Designing an antibody Fv against a Bacteroidota stress responsive protein

The target is a stress responsive protein from Bacteroidota, or possibly one domain of it: MIRHIVMFKLKQEYSAEEKAKYAAEIKEKLVMLPAKIPVIKKYEVGLDVLQTDRSYDIVLIAEFEDIKALDKYTVHPDHQEAVVLIRKHRNEIAVLDYKF

The starting Fv, with heavy (HC) and light (LC) chains each numbered sequentially: VH: DVQLQESGPSLVKPSQTLSLTCSVTGDFFFDDFWSWIRKFPGNRLEYMGYVLYSGGEEYNPSLKSRISITRDTSKNQYYLDLNSVTTEDTATYYCANQLDYYWGQGTLVTVSA VL: DIVLTQSPATLSVTPGNSVSLSCRASQSVGTHLHWYQQKSHESPRLLIKAANLRASGIPSRFSGSGSGTDFTLSINSVETEDFGMYFCQQMHDLLFTFGGGTKLEIK

Structure prediction before any mutation:
Amino acid sequence: MIRHIVMFKLKQEYSAEEKAKYAAEIKEKLVMLPAKIPVIKKYEVGLDVLQTDRSYDIVLIAEFEDIKALDKYTVHPDHQEAVVLIRKHRNEIAVLDYKF
Amino acid sequence: DVQLQESGPSLVKPSQTLSLTCSVTGDFFFDDFWSWIRKFPGNRLEYMGYVLYSGGEEYNPSLKSRISITRDTSKNQYYLDLNSVTTEDTATYYCANQLDYYWGQGTLVTVSA
Amino acid sequence: DIVLTQSPATLSVTPGNSVSLSCRASQSVGTHLHWYQQKSHESPRLLIKAANLRASGIPSRFSGSGSGTDFTLSINSVETEDFGMYFCQQMHDLLFTFGGGTKLEIK
């Protein structure tokens, strides 16, 4: 199994209202993916609640059978649409993938 | 913002390996398709394949026996190797990222004795 | 493989007139169809993404329509700067294939 963890920060010029709006929009897009992408075993999207200088804004935690399944997720058309939305609003990204 | 630039030889002899480098300035996005595309004389475009930041790749079936696309994330570069070239591989070669639609300027490679 | 068939192969037009370019996919690509313009000695330039969304900086005389298998690029009141090659590309399947292109030339 592979656990895929992605965190991203939204653009720094966004107001708190804009960040909340776009984070909710991104979460809504992402949570629809498990129904469309069969290789997803577990899938969680969280929004940060502390909002400190060290905080990211959004986290995705997903599980896949193996790296091939992760690649199928990465290239999926519905995932591509989510990436386009995320890139429009994100300033930074961090990724961690590990076997368990 | 991302900028892409192709580099490599402009002339390659038949039966040799064509090797090109794409240098990425800016973000080498984890979630994009780092692609090689070529334009033949006569203006036909062919999608050759891509490599992901993770190292996963996909190739055009017509090239699958001769093509390799790799990357070096520490250098912000990815590469094309096309083995056993013929004069039919003469084309302008582009590197591109697909989700932001940035393209390099293209490099003409002539395959000739 | 998804094959994209563009028609016509060549389209001659007098500046000021309007044209439509066709792209037909061998199987459904949803709305994951993009249009590019390529002039001589230049890299392809994105015109329309996702079937009908104009890219940044593209004049309003360009528009796209369609979904599934049949797609159209429309150019209202063609200008002299519009002459060149036009390509469709699908990004629905793993191979992001291109159509054969349509050459737009002055009549």

All structures and binding outcomes here come from computation, not measurement.

The first step, HC Phe29Asp in CDR-H1, is predicted to improve binding. The phenylalanine packs against target Arg87, whereas the aspartate forms salt bridges with both Arg87 and Arg90. HC Asp27 also pairs with Arg90, though HC Asp31 loses its bridge to Arg87. A carboxylate probably suits this basic patch better than a ring does. The variant becomes the parent sequence.

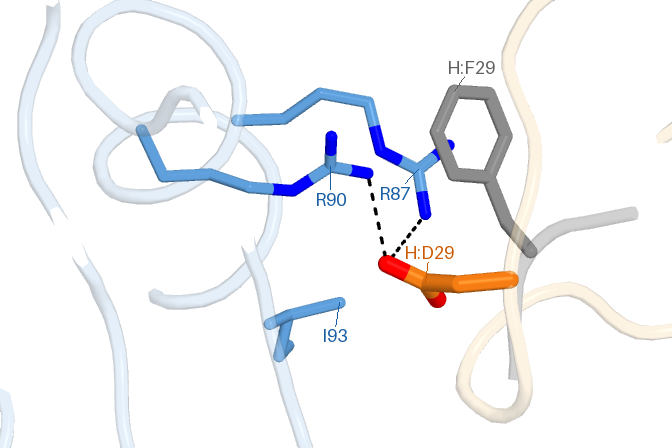
HC Phe29Asp with target Arg87, Arg90 and Ile93, showing the old side chain in gray, the new one in orange and target residues in blue. Here and below, any dashes link polar atoms that lie close in one sampled model; the text follows the consensus of the predictions, so the two can differ.

HC Leu99Ser, in CDR-H3, is predicted to be neutral. Leucine lies against target Gln80, Val83, Val84 and Arg87, and serine exchanges that packing for a hydrogen bond to Gln80. The polar contact may offset the lost surface. The parent sequence keeps leucine.

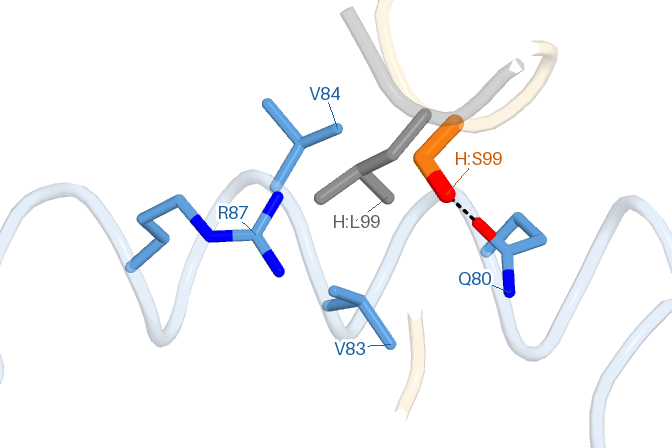
HC Leu99Ser with target Gln80, Val83, Val84 and Arg87.

With HC Asp29Asn, the design is expected to be a weaker binder. The amide is about the size of the carboxylate but only grazes target Val83, Arg87, Arg90 and Ile93, and the salt bridges disappear. This suggests that charge is what makes HC Asp29 useful.

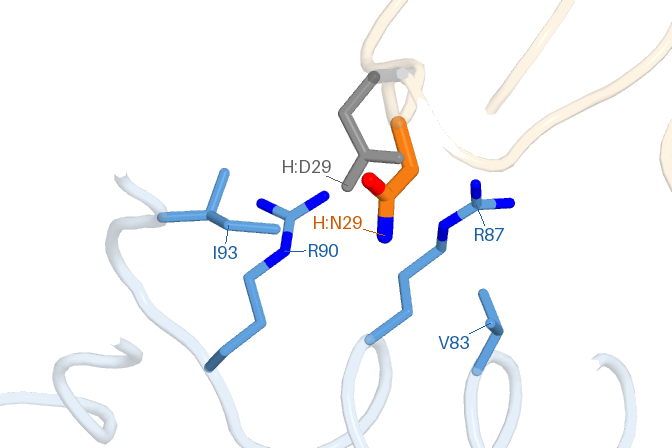
HC Asp29Asn with target Val83, Arg87, Arg90 and Ile93.

The predicted effect of HC Leu99Met is negative. Methionine covers the same target residues as leucine, while HC Phe30 loses its contact with target Val6. The local contacts offer little explanation, and since serine is tolerated here, greasiness alone cannot be what matters.

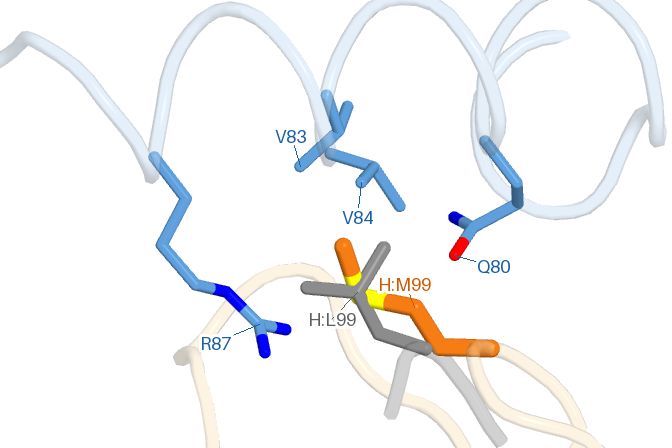
HC Leu99Met with target Gln80, Val83, Val84 and Arg87.

HC Phe30Leu is predicted to destabilize the complex. The CDR-H1 phenylalanine rests on Val6, Ile93 and Val95, hydrophobic residues in the target's strands. Leucine makes no lasting contact, and neighboring HC Asp29 loses its bridge to target Arg87. The smaller side chain seems unable to span the patch.

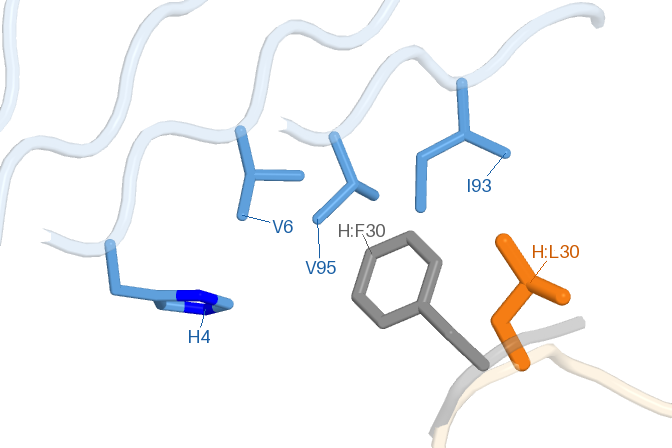
HC Phe30Leu with target His4, Val6, Ile93 and Val95.

In CDR-H2, HC Gly56Leu is predicted to impair binding severely. Glycine sits at the edge of target Asp71, while leucine only brushes target Ile67. The Fv shifts, separating HC Asp27 from target Arg90 and HC Phe30 from target Val6 and Ile93. The loop may lack room for a side chain, or need a backbone shape that favors glycine.

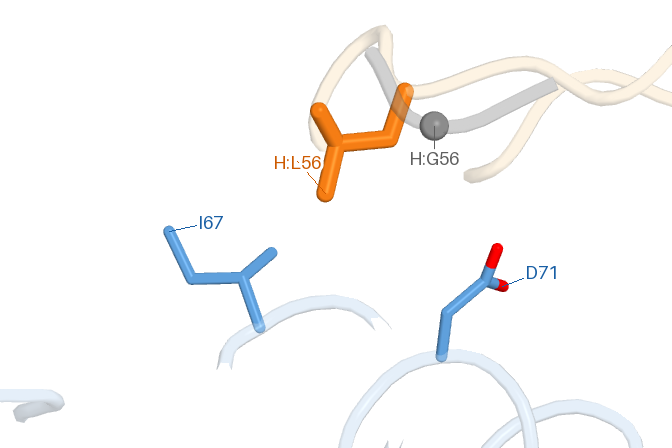
HC Gly56Leu with target Ile67 and Asp71.

The next step, HC Asp100Thr in CDR-H3, is predicted to be beneficial. In the parent sequence this aspartate makes only marginal contact with target Arg87, and threonine has no steady partner. Elsewhere, HC Ser54 loses a hydrogen bond to target Asp71 and HC Leu99 comes off Arg87. The contacts do not explain the gain, though shedding a poorly paired charge might help. The replacement joins the parent sequence.

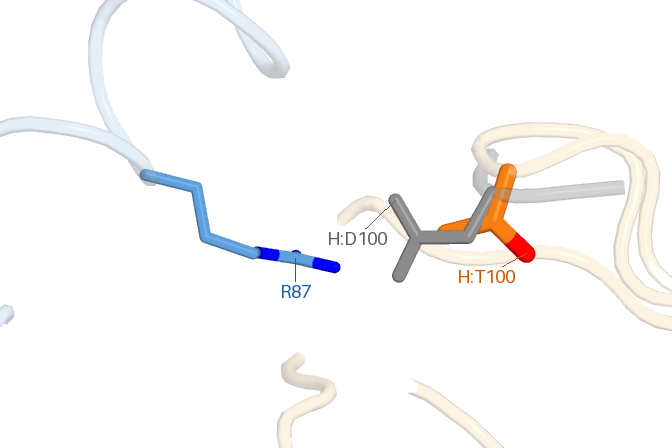
HC Asp100Thr with target Arg87.

HC Phe28Glu is expected to give a much weaker binder. The phenylalanine hardly meets target Arg87, and glutamate finds no stable contact despite the basic patch nearby. So little lost contact cannot account for the drop; perhaps the ring supports the shape of CDR-H1.

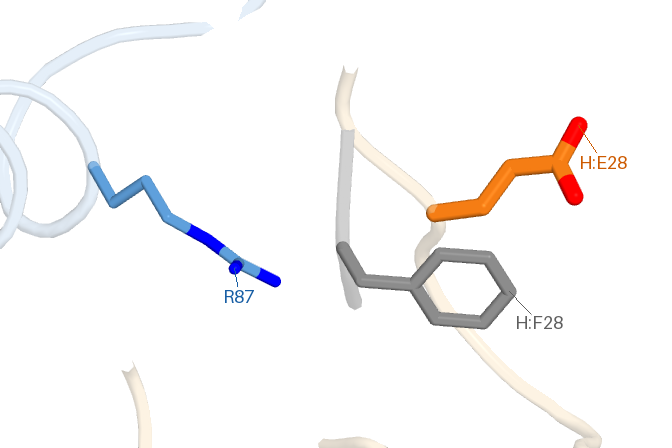
HC Phe28Glu with target Arg87.

For HC Tyr50Glu, the predicted effect is strongly negative. This CDR-H2 tyrosine packs on target Val75, which glutamate fails to hold, and the backbone hydrogen bond between HC Asp31 and target Gln80 goes too. A charged group is probably a poor substitute for a ring beside a nonpolar valine.

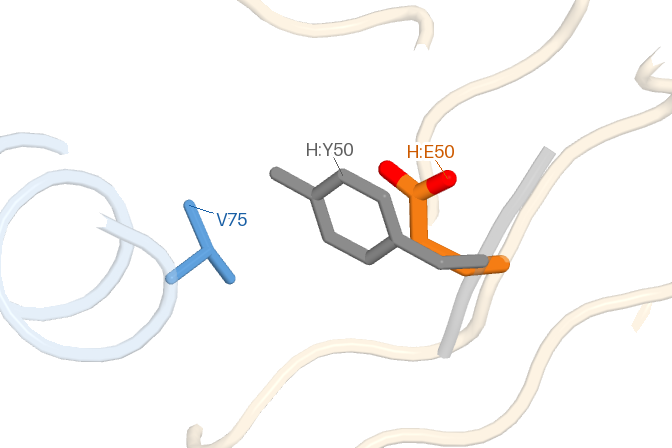
HC Tyr50Glu with target Val75.

HC Asp32Gly is predicted to be highly deleterious. The aspartate forms a salt bridge with target Arg87. With glycine, no reliable binding arrangement emerges, so the new contacts are uncertain. Both the missing charge and a looser CDR-H1 could contribute.

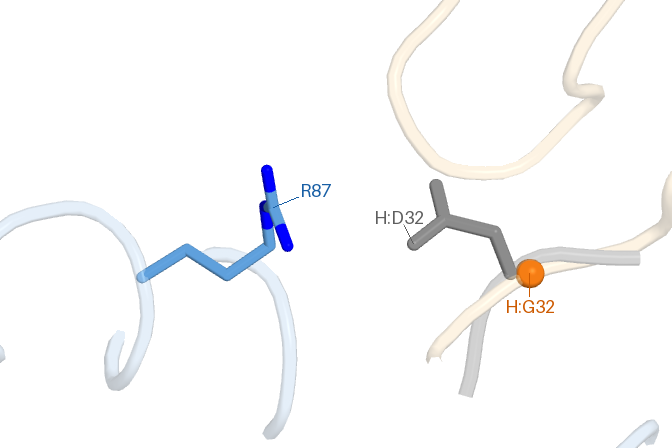
HC Asp32Gly with target Arg87.

The replacement HC Leu52Tyr is predicted to destabilize the complex greatly. From CDR-H2, leucine fits against Asp71, Thr74 and Val75 on a target helix. Tyrosine keeps Asp71 and Val75 but loses Thr74, while HC Asp31 gives up its hydrogen bond to target Gln80 and HC Leu99 leaves target Val84. The ring may be too bulky to let the loops settle.

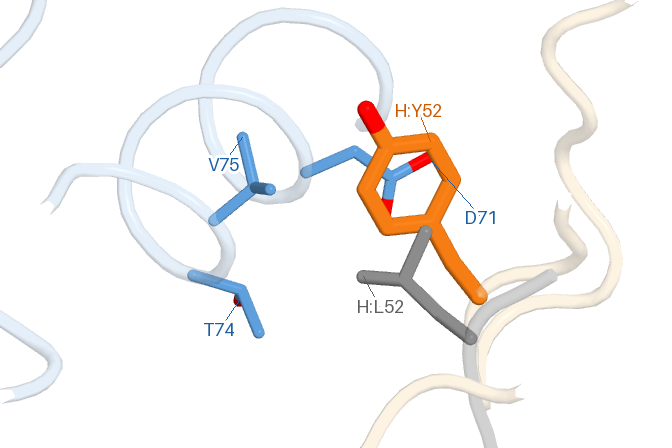
HC Leu52Tyr with target Asp71, Thr74 and Val75.

HC Gly56Ala is predicted to impair binding. Alanine skims target Asp71 just as glycine does, so the contacts reveal no cause. With a methyl group costly and leucine costlier, tight space or a backbone preference for glycine remains plausible.

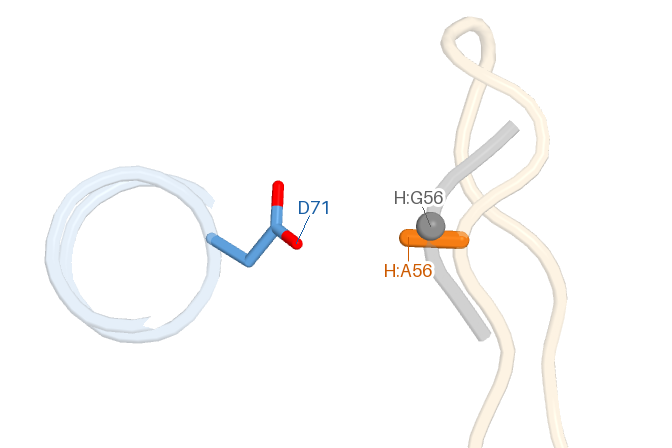
HC Gly56Ala with target Asp71.

Combining HC Leu52Ser with HC Leu99Val is expected to make a weaker binder. HC Ser52 hydrogen-bonds to target Asp71 in place of leucine's packing. HC Val99 leaves target Val83 and Val84 and only grazes Thr74, Val75 and Gln80. The Fv moves, bringing HC Phe33 onto target Asp71 and Thr74 but pulling HC Phe30 off target Val95 and HC Asp31 off target Gln80 and Val83. Shrinking both leucines may unseat the loops, but neither replacement can be blamed alone.

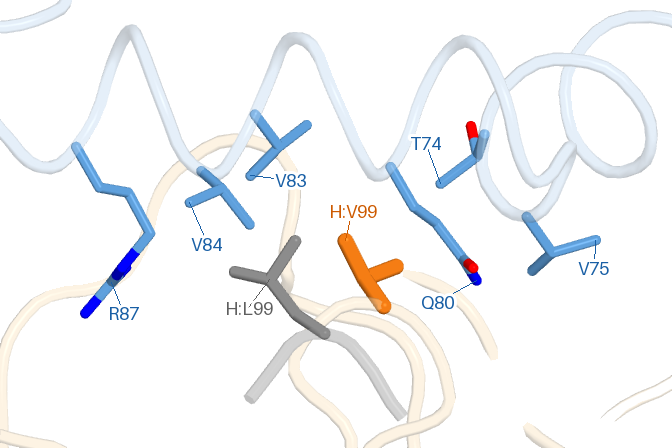
HC Leu99Val with target Thr74, Val75, Gln80, Val83, Val84 and Arg87.

HC Leu52Met is predicted to be deleterious. Methionine retains the packing on target Asp71, Thr74 and Val75, so no lost partner explains the result. Leucine's compact, branched shape may fit this helix better than either a flexible chain or a large ring.

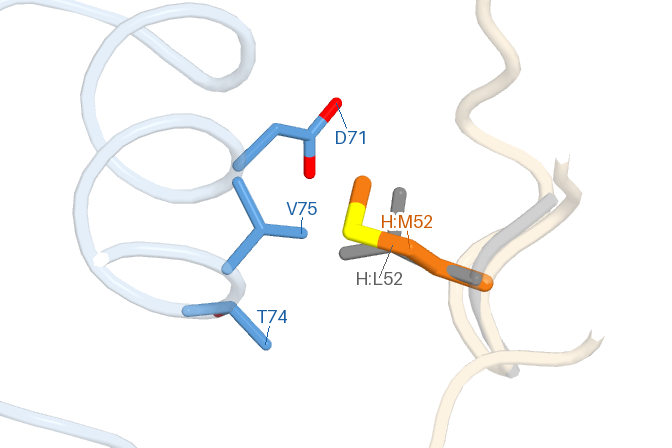
HC Leu52Met with target Asp71, Thr74 and Val75.

Back in CDR-H1, HC Phe30Arg has a negative predicted effect. Arginine reaches target Val95 but loses Val6 and Ile93. Its slender chain and charged tip appear poorly matched to the hydrophobic surface that phenylalanine covers.

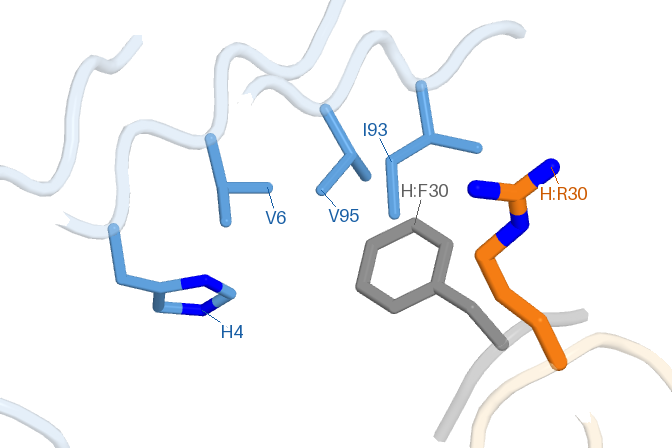
HC Phe30Arg with target His4, Val6, Ile93 and Val95.

With HC Phe33Leu and HC Ser54Arg together, the design is expected to be a stronger binder. In CDR-H1, HC Leu33 keeps the phenylalanine's contact with target Val75 but drops Gln80. In CDR-H2, where serine only skirts target Asp71, HC Arg54 forms a salt bridge with it, packs on target Leu70 and hydrogen-bonds to target Thr74. A long, basic side chain seems well suited to this stretch of helix, although the gain cannot be assigned to either replacement separately. Both enter the parent sequence.

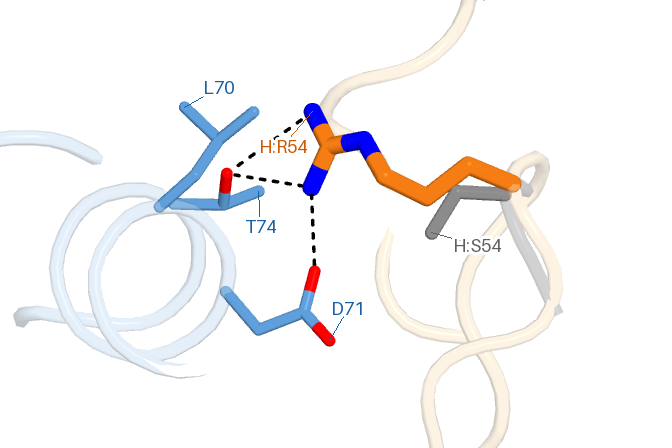
HC Ser54Arg with target Leu70, Asp71 and Thr74.

HC Phe30Tyr is predicted to impair binding. Tyrosine adds just a hydroxyl, yet of target Val6, Ile93 and Val95 it retains only Val95. Taken with leucine and arginine, this suggests that the patch prefers a large, wholly nonpolar ring.

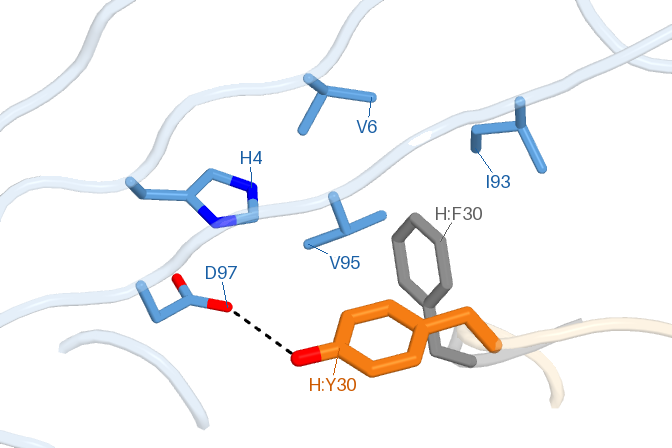
HC Phe30Tyr with target His4, Val6, Ile93, Val95 and Asp97.

HC Asp31Phe is predicted to destabilize the complex. Like aspartate, phenylalanine packs on target His79 and Val83 and keeps the backbone hydrogen bond to Gln80. It also reaches target His4, Val6 and Ile93, but HC Phe30 loses Val6. The neighboring rings may compete for the same surface, so a broader footprint need not help.

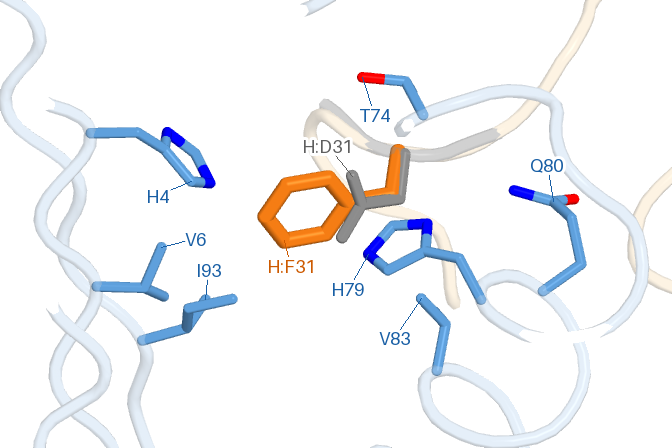
HC Asp31Phe with target His4, Val6, Thr74, His79, Gln80, Val83 and Ile93.

The best design overall carries HC Phe29Asp, Phe33Leu, Ser54Arg and Asp100Thr. It has a confidently modelled interface and is expected to be a much stronger binder than the starting Fv.

Its sequence is: VH: DVQLQESGPSLVKPSQTLSLTCSVTGDFDFDDLWSWIRKFPGNRLEYMGYVLYRGGEEYNPSLKSRISITRDTSKNQYYLDLNSVTTEDTATYYCANQLTYYWGQGTLVTVSA VL: DIVLTQSPATLSVTPGNSVSLSCRASQSVGTHLHWYQQKSHESPRLLIKAANLRASGIPSRFSGSGSGTDFTLSINSVETEDFGMYFCQQMHDLLFTFGGGTKLEIK

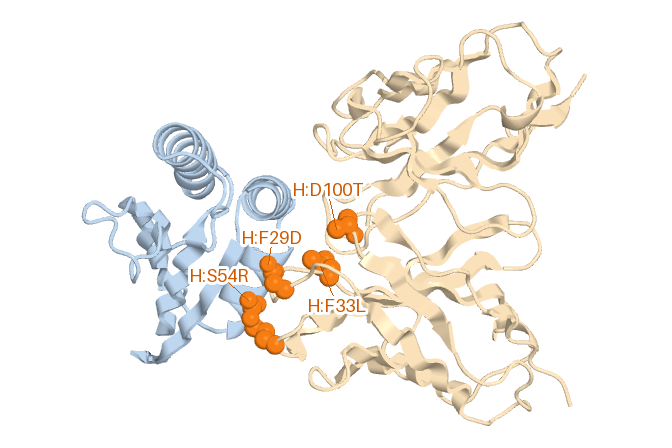
The final complex, with the target in pale blue, the binder in pale orange and side chains that differ from the start as orange spheres.

Against this target, the predictions favor acidic side chains facing its Arg87 and Arg90, supplied by HC Asp27, Asp29 and Asp32, and a phenylalanine at HC 30 covering its Val6, Ile93 and Val95. Around target Val75 they favor hydrophobic packing from HC Tyr50 and Leu52, joined by HC Leu33 and LC Leu94. HC Arg54 complements target Asp71, with the caveat that it is only tested alongside HC Leu33. HC Asp31 and Leu99 meet the target around Gln80 and Val83, where serine is also tolerated at HC 99, and LC His32 rests on target Pro77.

The predictions also favor keeping HC Phe28 and Gly56 and choosing threonine over aspartate at HC 100, although these positions make little or no target contact. They argue against removing the charge at HC 29 or 32, putting glutamate at HC 28 or 50, adding a ring at HC 31 or 52, and swapping either HC Leu52 or Leu99 for methionine.